# Reshaping a nanobody against a Rhizobium Imm8 protein

The nanobody covers a helix and a neighbouring strand of its target, an Imm8 family immunity protein from Rhizobium. This surface mixes nonpolar side chains with charged ones, mostly acidic.

Target sequence: MKAKVTKIRPLNFSFDGYTPENVSHFYFPAEALIGPEDNDGAEIFSFEVSSPSWFAENQLDRPRFARHWIFMDCYDEIALKALIVETVETVESIEGECWEDIATKLSRFMFWEFEDYQPYNP

Starting nanobody: QVQLVESGGGLVQSGDSLRLSCTASGRDFSRYIMGWYRQAPGKRRELVADILRYDWTFYADSVKGRFTISRDNTKDTVYLQMNSLKPEDTAVYYCNARRIILRLNYWGKGTQVTVSS

Backbone model:
């Protein structure tokens, strides 16, 4: 099965015309909408983007995991989008997988909204 | 290895159109970010346009509405259609192919575009 990225969006602004005040010191939360290539449905994969300098200043008052985090030395919208698209290409390469298999692999990189979801069975 | 060969540059007059082509040799053309950059004498090389998978395109502000990037994955070729050319578009235009995760970055030798008054 192949997957498709339909949209990548920051939570609190639009990429259109955006540049952070400091391209080497920034942070924003974001989402990618990803689903099966042959389906209109997409599921939400959440992540955070920052420079290492911002992370060091704002997140490292104590030891922590950097789960679902993308680091960039300098803000680059094209590179960010390409990284996500290339990651999807990497996990979709195995023939015979269903969507849940692909989404589970993507959860290694981004927070999948249905991670560990167990549907109600009447 | 990817090799990139540009063509279509030349001398034209202001207001004219040109179409640049860049043919890639190598595997997996459709997976690369393909792009056009330009460098005028005494200036830094600057992005003109990029095209990603799903034909997502990005343009420098100075060329929006005038230039169009496209690609043909069956011919391993990326194009730059340049309309309403201005003297400030005069530069060497470079084809670029890159992959982020694999850290691949290839450049062509460039093709000269000169726009006279």
């Amino acid at each position: 099965m192949k997957a498709k990225v339909t949209k990548i969006r920051p939570l609190n602004f639009s990429f259109d015309g955006y540049t952070p005040e400091n391209v080497s010191h920034f942070y924003f939360p974001a989402e990618a909408l990803i689903g099966p290539e042959d389906n209109d449905g997409a599921e939400i994969f959440s992540f955070e983007v920052s420079s290492p300098s911002w992370f060091a200043e704002n997140q490292l008052d104590r030891p922590r995991f950097a789960r679902h985090w993308i680091f960039m030395d300098c803000y680059d919208e094209i590179a960010l989008k390409a990284l996500i698209v290339e990651t999807v290409e990497t996990v979709e390469s195995i023939e015979g997988e269903c969507w849940e298999d692909i989404a589970t692999k993507l959860s290694r990189f981004m927070f999948w909204e249905f991670e560990d979801y167990q549907p109600y069975n009447p | 290895q990817v090799q990139l060969v540009e063509s279509g540059g030349g001398l034209v007059q202001s207001g004219d159109s040109l179409r640049l082509s860049c043919t890639a040799s190598g595997r997996d053309f459709s997976r690369y970010i393909m792009g056009w950059y330009r460098q005028a004498p005494g200036k830094r090389r600057e992005l003109v346009a990029d095209i990603l998978r799903y034909d997502w395109t990005f343009y420098a502000d100075s060329v929006k509405g005038r230039f169009t990037i496209s690609r043909d994955n069956t011919k391993d070729t990326v194009y730059l259609q340049m309309n309403s050319l201005k003297p400030e578009d005069t530069a060497v235009y470079y084809c670029n192919a890159r992959r982020i995760i694999l850290r691949l970055n290839y450049w062509g030798k460039g093709t000269q575009v000169t726009v006279s008054s």

All structures and binding effects described here are predicted by computation, and none is measured. Residues are numbered sequentially along each chain, without an antibody numbering scheme. Each step changes the template, meaning the best nanobody so far.

## 1. Arg99 to Gly, Ile100 to Phe

In the binder's CDR3, Arg99 forms salt bridges with target Glu86 and Glu89. Ile100 rests on target Ala82, Leu83 and Glu86, with a backbone hydrogen bond to that glutamate.

Predicted affinity decreases sharply, and no reliable binding position emerges. Lost charge pairing, a looser loop or the bulky ring could each be responsible.

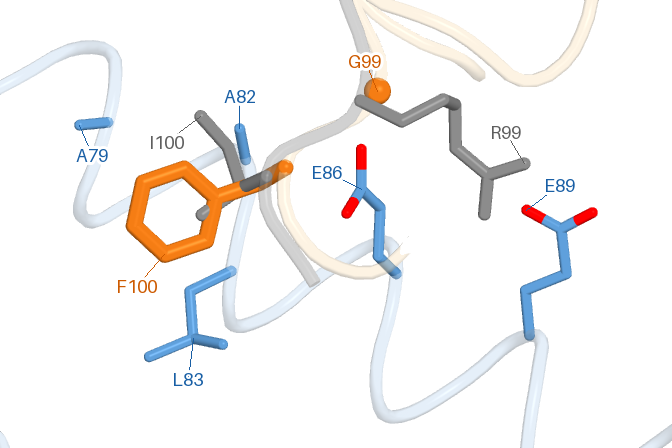
Arg99 to Gly and Ile100 to Phe, with old side chains gray, new ones orange, and target residues including Leu83, Glu86 and Glu89 blue. Here and below, any dashes link polar atoms that lie close in one sampled model; the text follows the consensus of the predictions, so the two can differ.

## 2. Ile33 to Lys, Trp56 to Val

Ile33 in CDR1 touches target Ala82, while Trp56 in CDR2 spans target Val5, Ile8 and Val85.

The variant ranks far lower and cannot be placed with confidence. Valine probably covers too little of this nonpolar patch, and lysine may bury a charge.

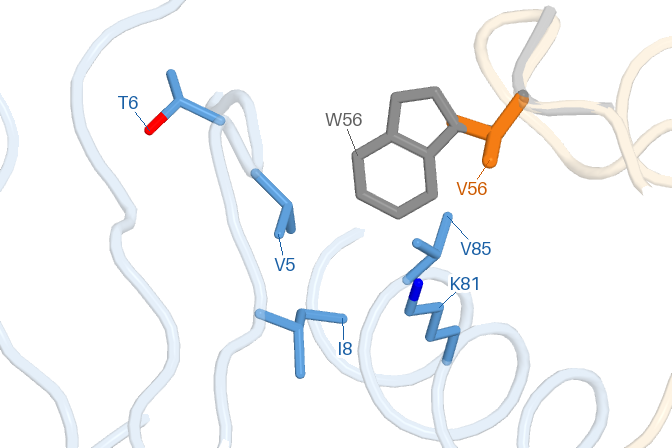
Trp56 to Val, overlaid on the template's pose, near target Val5, Ile8 and Val85.

## 3. Leu52 to Gln, Ile101 to Tyr

Binder Leu52 lies against target Lys81 and Ala82. Ile101 meets target Leu83, Glu86 and Thr87, and its backbone hydrogen-bonds to Glu86.

The modelled interaction gets much weaker, and its geometry becomes uncertain. Polar glutamine or large tyrosine may fit poorly where aliphatic side chains meet the helix.

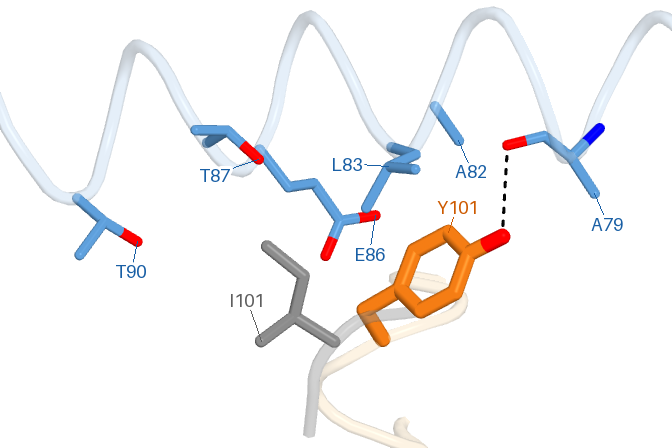
Ile101 to Tyr beside target Leu83, Glu86 and Thr87.

## 4. Phe58 to Asn, Arg98 to Val

Binder Phe58 covers target Glu77, Ile78 and Lys81, whereas Arg98 only grazes target Ile78 and Glu86.

This pair is predicted to weaken binding greatly. No dependable structure shows why, though it removes both nonpolar surface and a positive charge near an acidic helix.

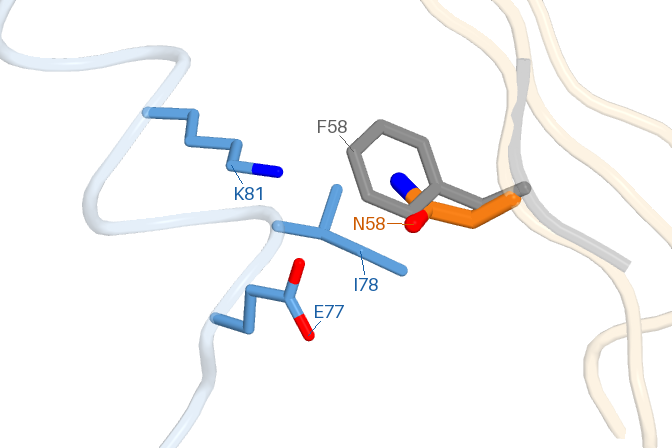
Phe58 to Asn near target Glu77, Ile78 and Lys81.

## 5. Tyr54 to Phe, Arg99 to Ser

Binder Tyr54 touches target Lys4, Val5 and Val85 and hydrogen-bonds to the Val5 backbone. Arg99 pairs with target Glu86 and Glu89.

The result is far inferior by the score, with no trustworthy placement. Losing Arg99, as in step 1, is a plausible cause, but neither step isolates it.

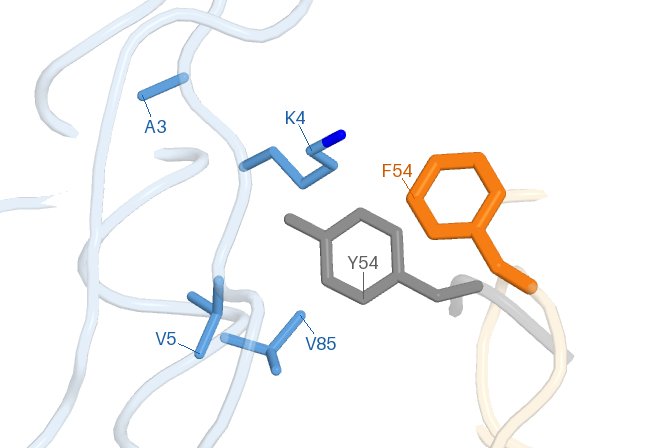
Tyr54 to Phe, overlaid on the template's pose, near target Lys4, Val5 and Val85.

## 6. Ile33 to Val, Tyr54 to Phe, Ile101 to Leu

These conservative changes affect Ile33 on target Ala82, Tyr54 at the target's strand, and Ile101 on its helix.

Predicted affinity decreases, so the starting design remains the template. Val33 and Phe54 make only light contact, the hydrogen bond to target Val5 disappears, and Leu101 loses target Thr87. Looser packing may outweigh a new salt bridge from binder Arg31 to target Glu89.

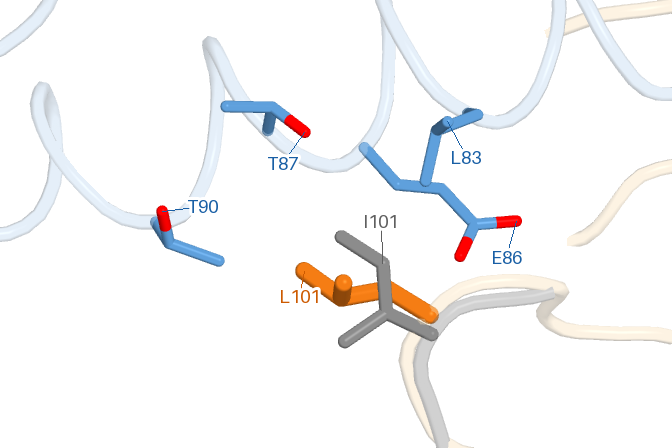
Ile101 to Leu among target Leu83, Glu86, Thr87 and Thr90.

## 7. Ile33 to Val, Leu102 to Asn

Binder Ile33 sits on target Ala82, and Leu102 just brushes target Glu86.

The variant ranks higher and becomes the template. Val33 touches the helix lightly, Asn102 has no lasting target contact, and binder Arg99 loses its salt bridge to target Glu86. These contacts do not explain the gain.

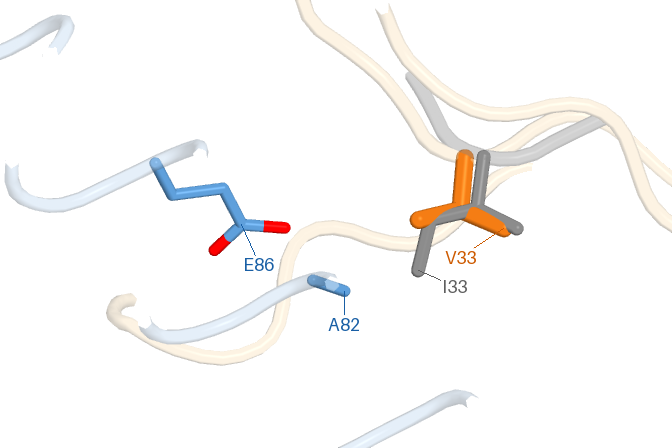
Ile33 to Val near target Ala82 and Glu86.

## 8. Leu52 to Trp, Trp56 to Asn

Binder Leu52 contacts target Lys81 and Ala82, and Trp56 covers the nonpolar patch between strand and helix.

Predicted affinity drops steeply, leaving no convincing complex. Tryptophan may crowd position 52, while asparagine, like valine earlier, may be too small at 56.

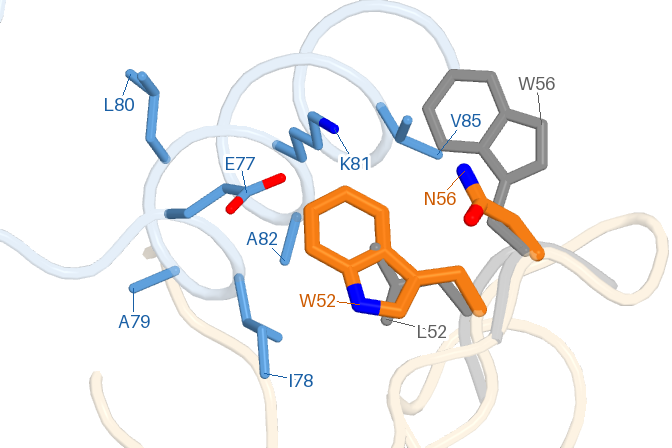
Leu52 to Trp and Trp56 to Asn, overlaid on the template's pose, near target Lys81, Ala82 and Val85.

## 9. Tyr54 to Thr, Phe58 to Leu

Binder Tyr54 hydrogen-bonds to target Val5, and Phe58 now lies on target Ile78 and Lys81.

The modelled interaction gets stronger, and both changes are kept. Thr54 makes no steady contact, but binder Arg53 takes over the bond to the Val5 backbone, giving up target Val85 and its salt bridge to Glu92, along with its packing on Glu89. Binder Leu58 and Val33 both meet target Ile78. The benefit may come from this rearrangement.

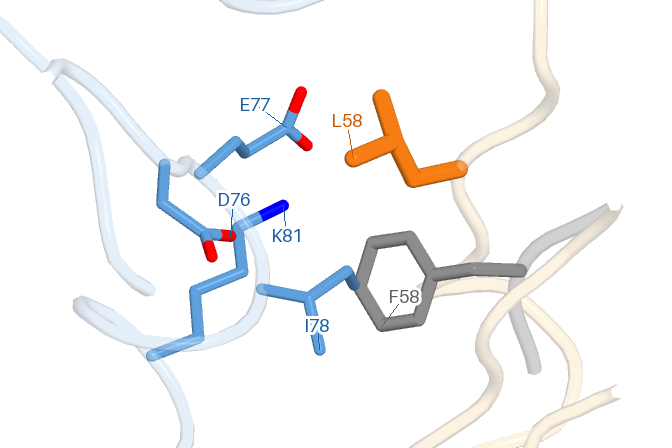
Phe58 to Leu near target Asp76, Glu77, Ile78 and Lys81.

## 10. Asp50 to Asn, Arg99 to Tyr

Binder Asp50 rests against target Ile78. Arg99 lies along target Glu86 and pairs with Glu89.

The design ranks much lower, and its position on the target is unresolved. The missing arginine is again a suspect, although Asn50 may contribute.

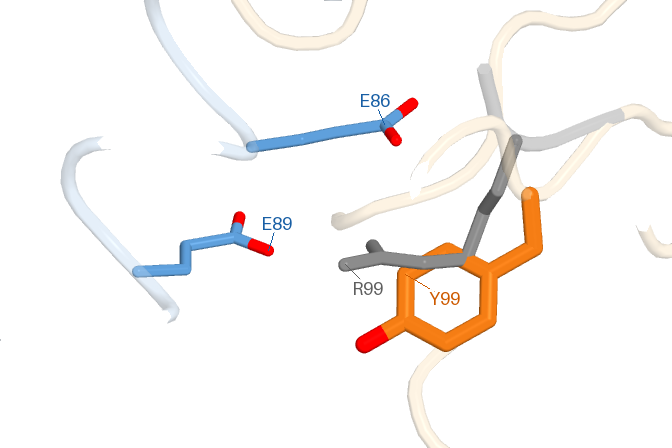
Arg99 to Tyr, overlaid on the template's pose, near target Glu86 and Glu89.

## 11. Val33 to Ala, Leu58 to Trp

Both binder residues press against target Ile78.

Together, the changes are predicted to weaken binding severely. No reliable contacts are available, but alanine may fall short of Ile78 and tryptophan may crowd it.

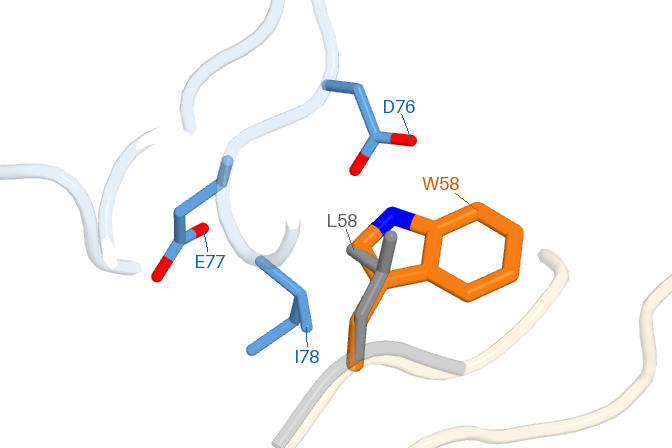
Leu58 to Trp, overlaid on the template's pose, near target Asp76, Glu77 and Ile78.

## 12. Asp50 to Met, Ile100 to Ala

Binder Asp50 adjoins target Ile78, and Ile100 nestles among target Ala79, Ala82, Leu83 and Glu86.

By the score, this variant is greatly inferior, and it finds no clear binding mode. Alanine probably leaves a gap on the helix, though its effect cannot be separated from that of Met50.

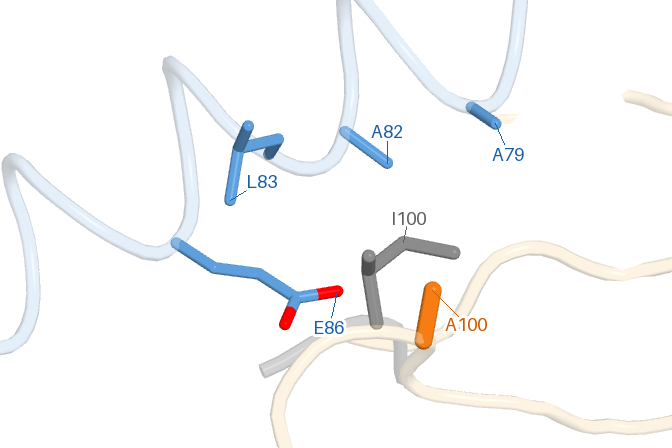
Ile100 to Ala, overlaid on the template's pose, near target Ala79, Ala82, Leu83 and Glu86.

## 13. Arg99 to Leu, Ile101 to Leu

Binder Arg99 pairs with target Glu89, while Ile101 touches target Leu83, Glu86 and Thr87.

Predicted affinity falls a long way, and the arrangement is uncertain. Leu101 is compatible with a defined complex in step 6, which points tentatively to the lost arginine.

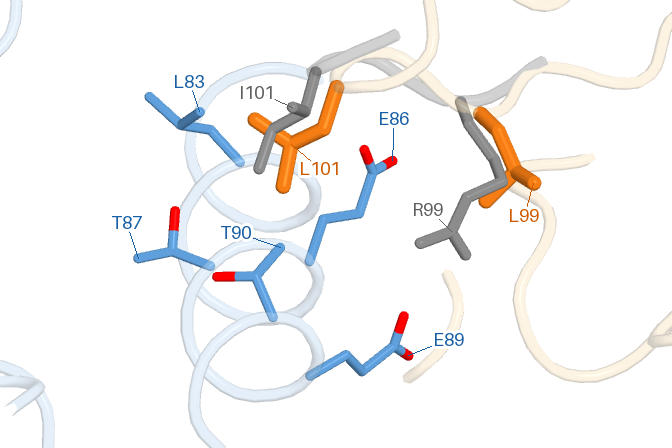
Arg99 to Leu and Ile101 to Leu, overlaid on the template's pose, near target Leu83, Glu86 and Glu89.

## 14. Thr54 to Tyr, Thr57 to Ile, Leu58 to Arg

In CDR2, Thr54 has no stable target partner, Thr57 skims target Glu77 and Ile78, and Leu58 leans on Ile78.

Predicted affinity increases, and all three changes enter the template. Arg58 keeps the Ile78 contact and adds a salt bridge to target Asp76, while binder Trp56 regains target Val5. Tyr54 and Ile57 make little or no contact, so the new charge pair is the likeliest explanation, although it is not tested alone.

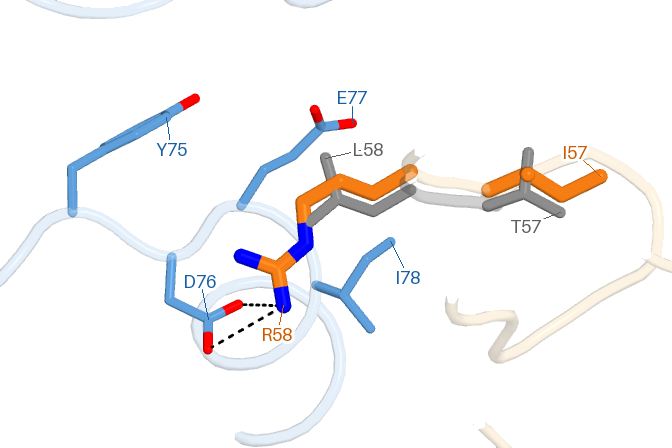
Thr57 to Ile and Leu58 to Arg near target Asp76, Glu77 and Ile78.

## 15. Asp50 to Leu, Arg58 to Thr

Both binder residues touch target Ile78. Asp50 sits near the like charge of target Asp76, with which Arg58 pairs.

The modelled interaction becomes far weaker. Both replacements still reach Ile78, but the salt bridge is gone and the nanobody shifts. Binder Val33, Arg53 and Trp56 lose their contacts with target Ile78, Val5 and Lys81, respectively. Any relief of charge repulsion seems too small to compensate.

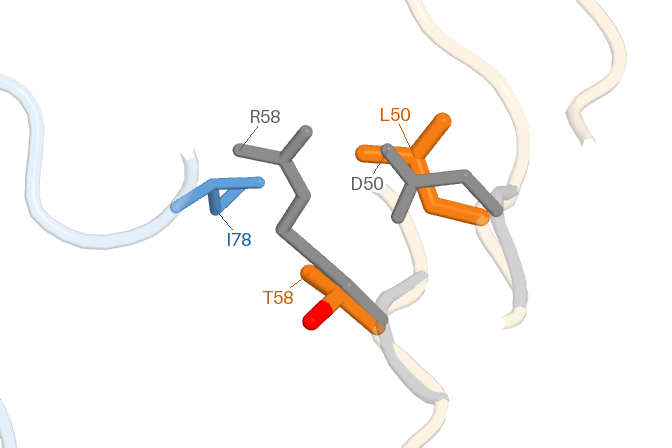
Asp50 to Leu and Arg58 to Thr near target Ile78, with the template overlaid on the new pose.

## 16. Asp50 to Thr, Ile57 to Gln

Binder Asp50 lies on target Ile78 near Asp76, and Ile57 makes glancing contact with Ile78.

The variant ranks far lower, and the template stays. Thr50 retains Ile78, Gln57 has no steady partner, and binder Val33, Arg53 and Trp56 lose the same contacts as in step 15. Since Arg58 remains this time, the shared losses suggest that Asp50 helps position the loops.

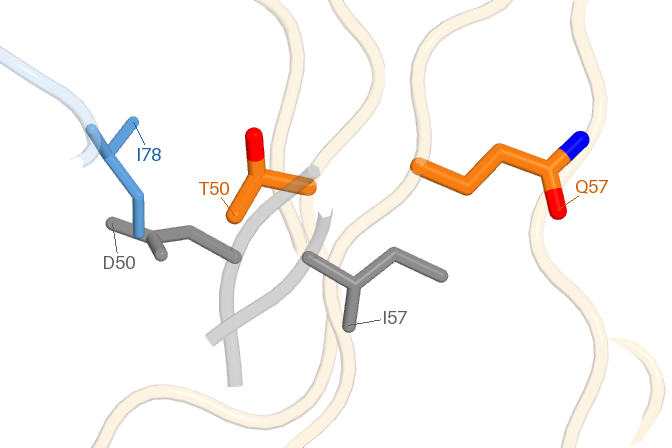
Asp50 to Thr and Ile57 to Gln near target Ile78.

## What this target wants from a binder

The best design comes from step 14 and ranks far above the start. It carries Ile33 to Val, Thr57 to Ile, Phe58 to Arg and Leu102 to Asn, with Tyr54 restored.

Final nanobody: QVQLVESGGGLVQSGDSLRLSCTASGRDFSRYVMGWYRQAPGKRRELVADILRYDWIRYADSVKGRFTISRDNTKDTVYLQMNSLKPEDTAVYYCNARRIINRLNYWGKGTQVTVSS

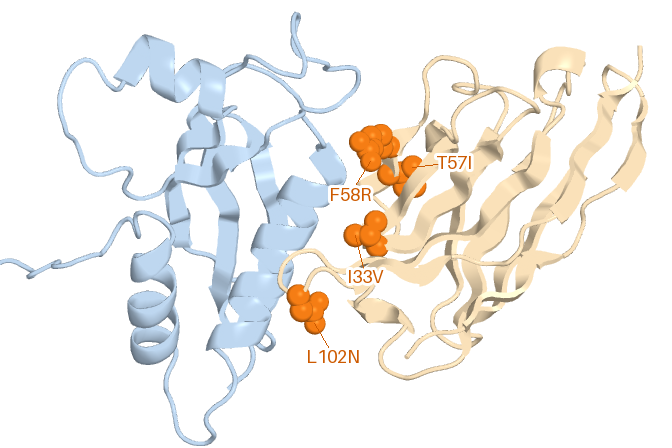
The final complex, with the target pale blue, the binder pale orange, and side chains that differ from the start as orange spheres.

The predictions favor medium-sized aliphatic side chains along the helix: Val33 on target Ile78, Leu52 on target Lys81 and Ala82, and Ile100 and Ile101 around target Leu83, their backbones bonded to Glu86. Toward the strand, they favor a large aromatic, Trp56, over target Val5, Ile8 and Val85, with binder Arg53 bonding to the Val5 backbone.

Positive charge appears to suit both ends of the helix, where binder Arg58 and Arg98 pair with target Asp76, and binder Arg99 with target Glu89. Binder positions 54, 57 and 102 end up making little direct contact.

The predictions argue against replacing Arg99 or Asp50, shrinking Trp56, or markedly altering the size or polarity of Leu52 and Ile100. Every such variant ranks far lower, though each also carries another change, so the role of any single position remains an inference.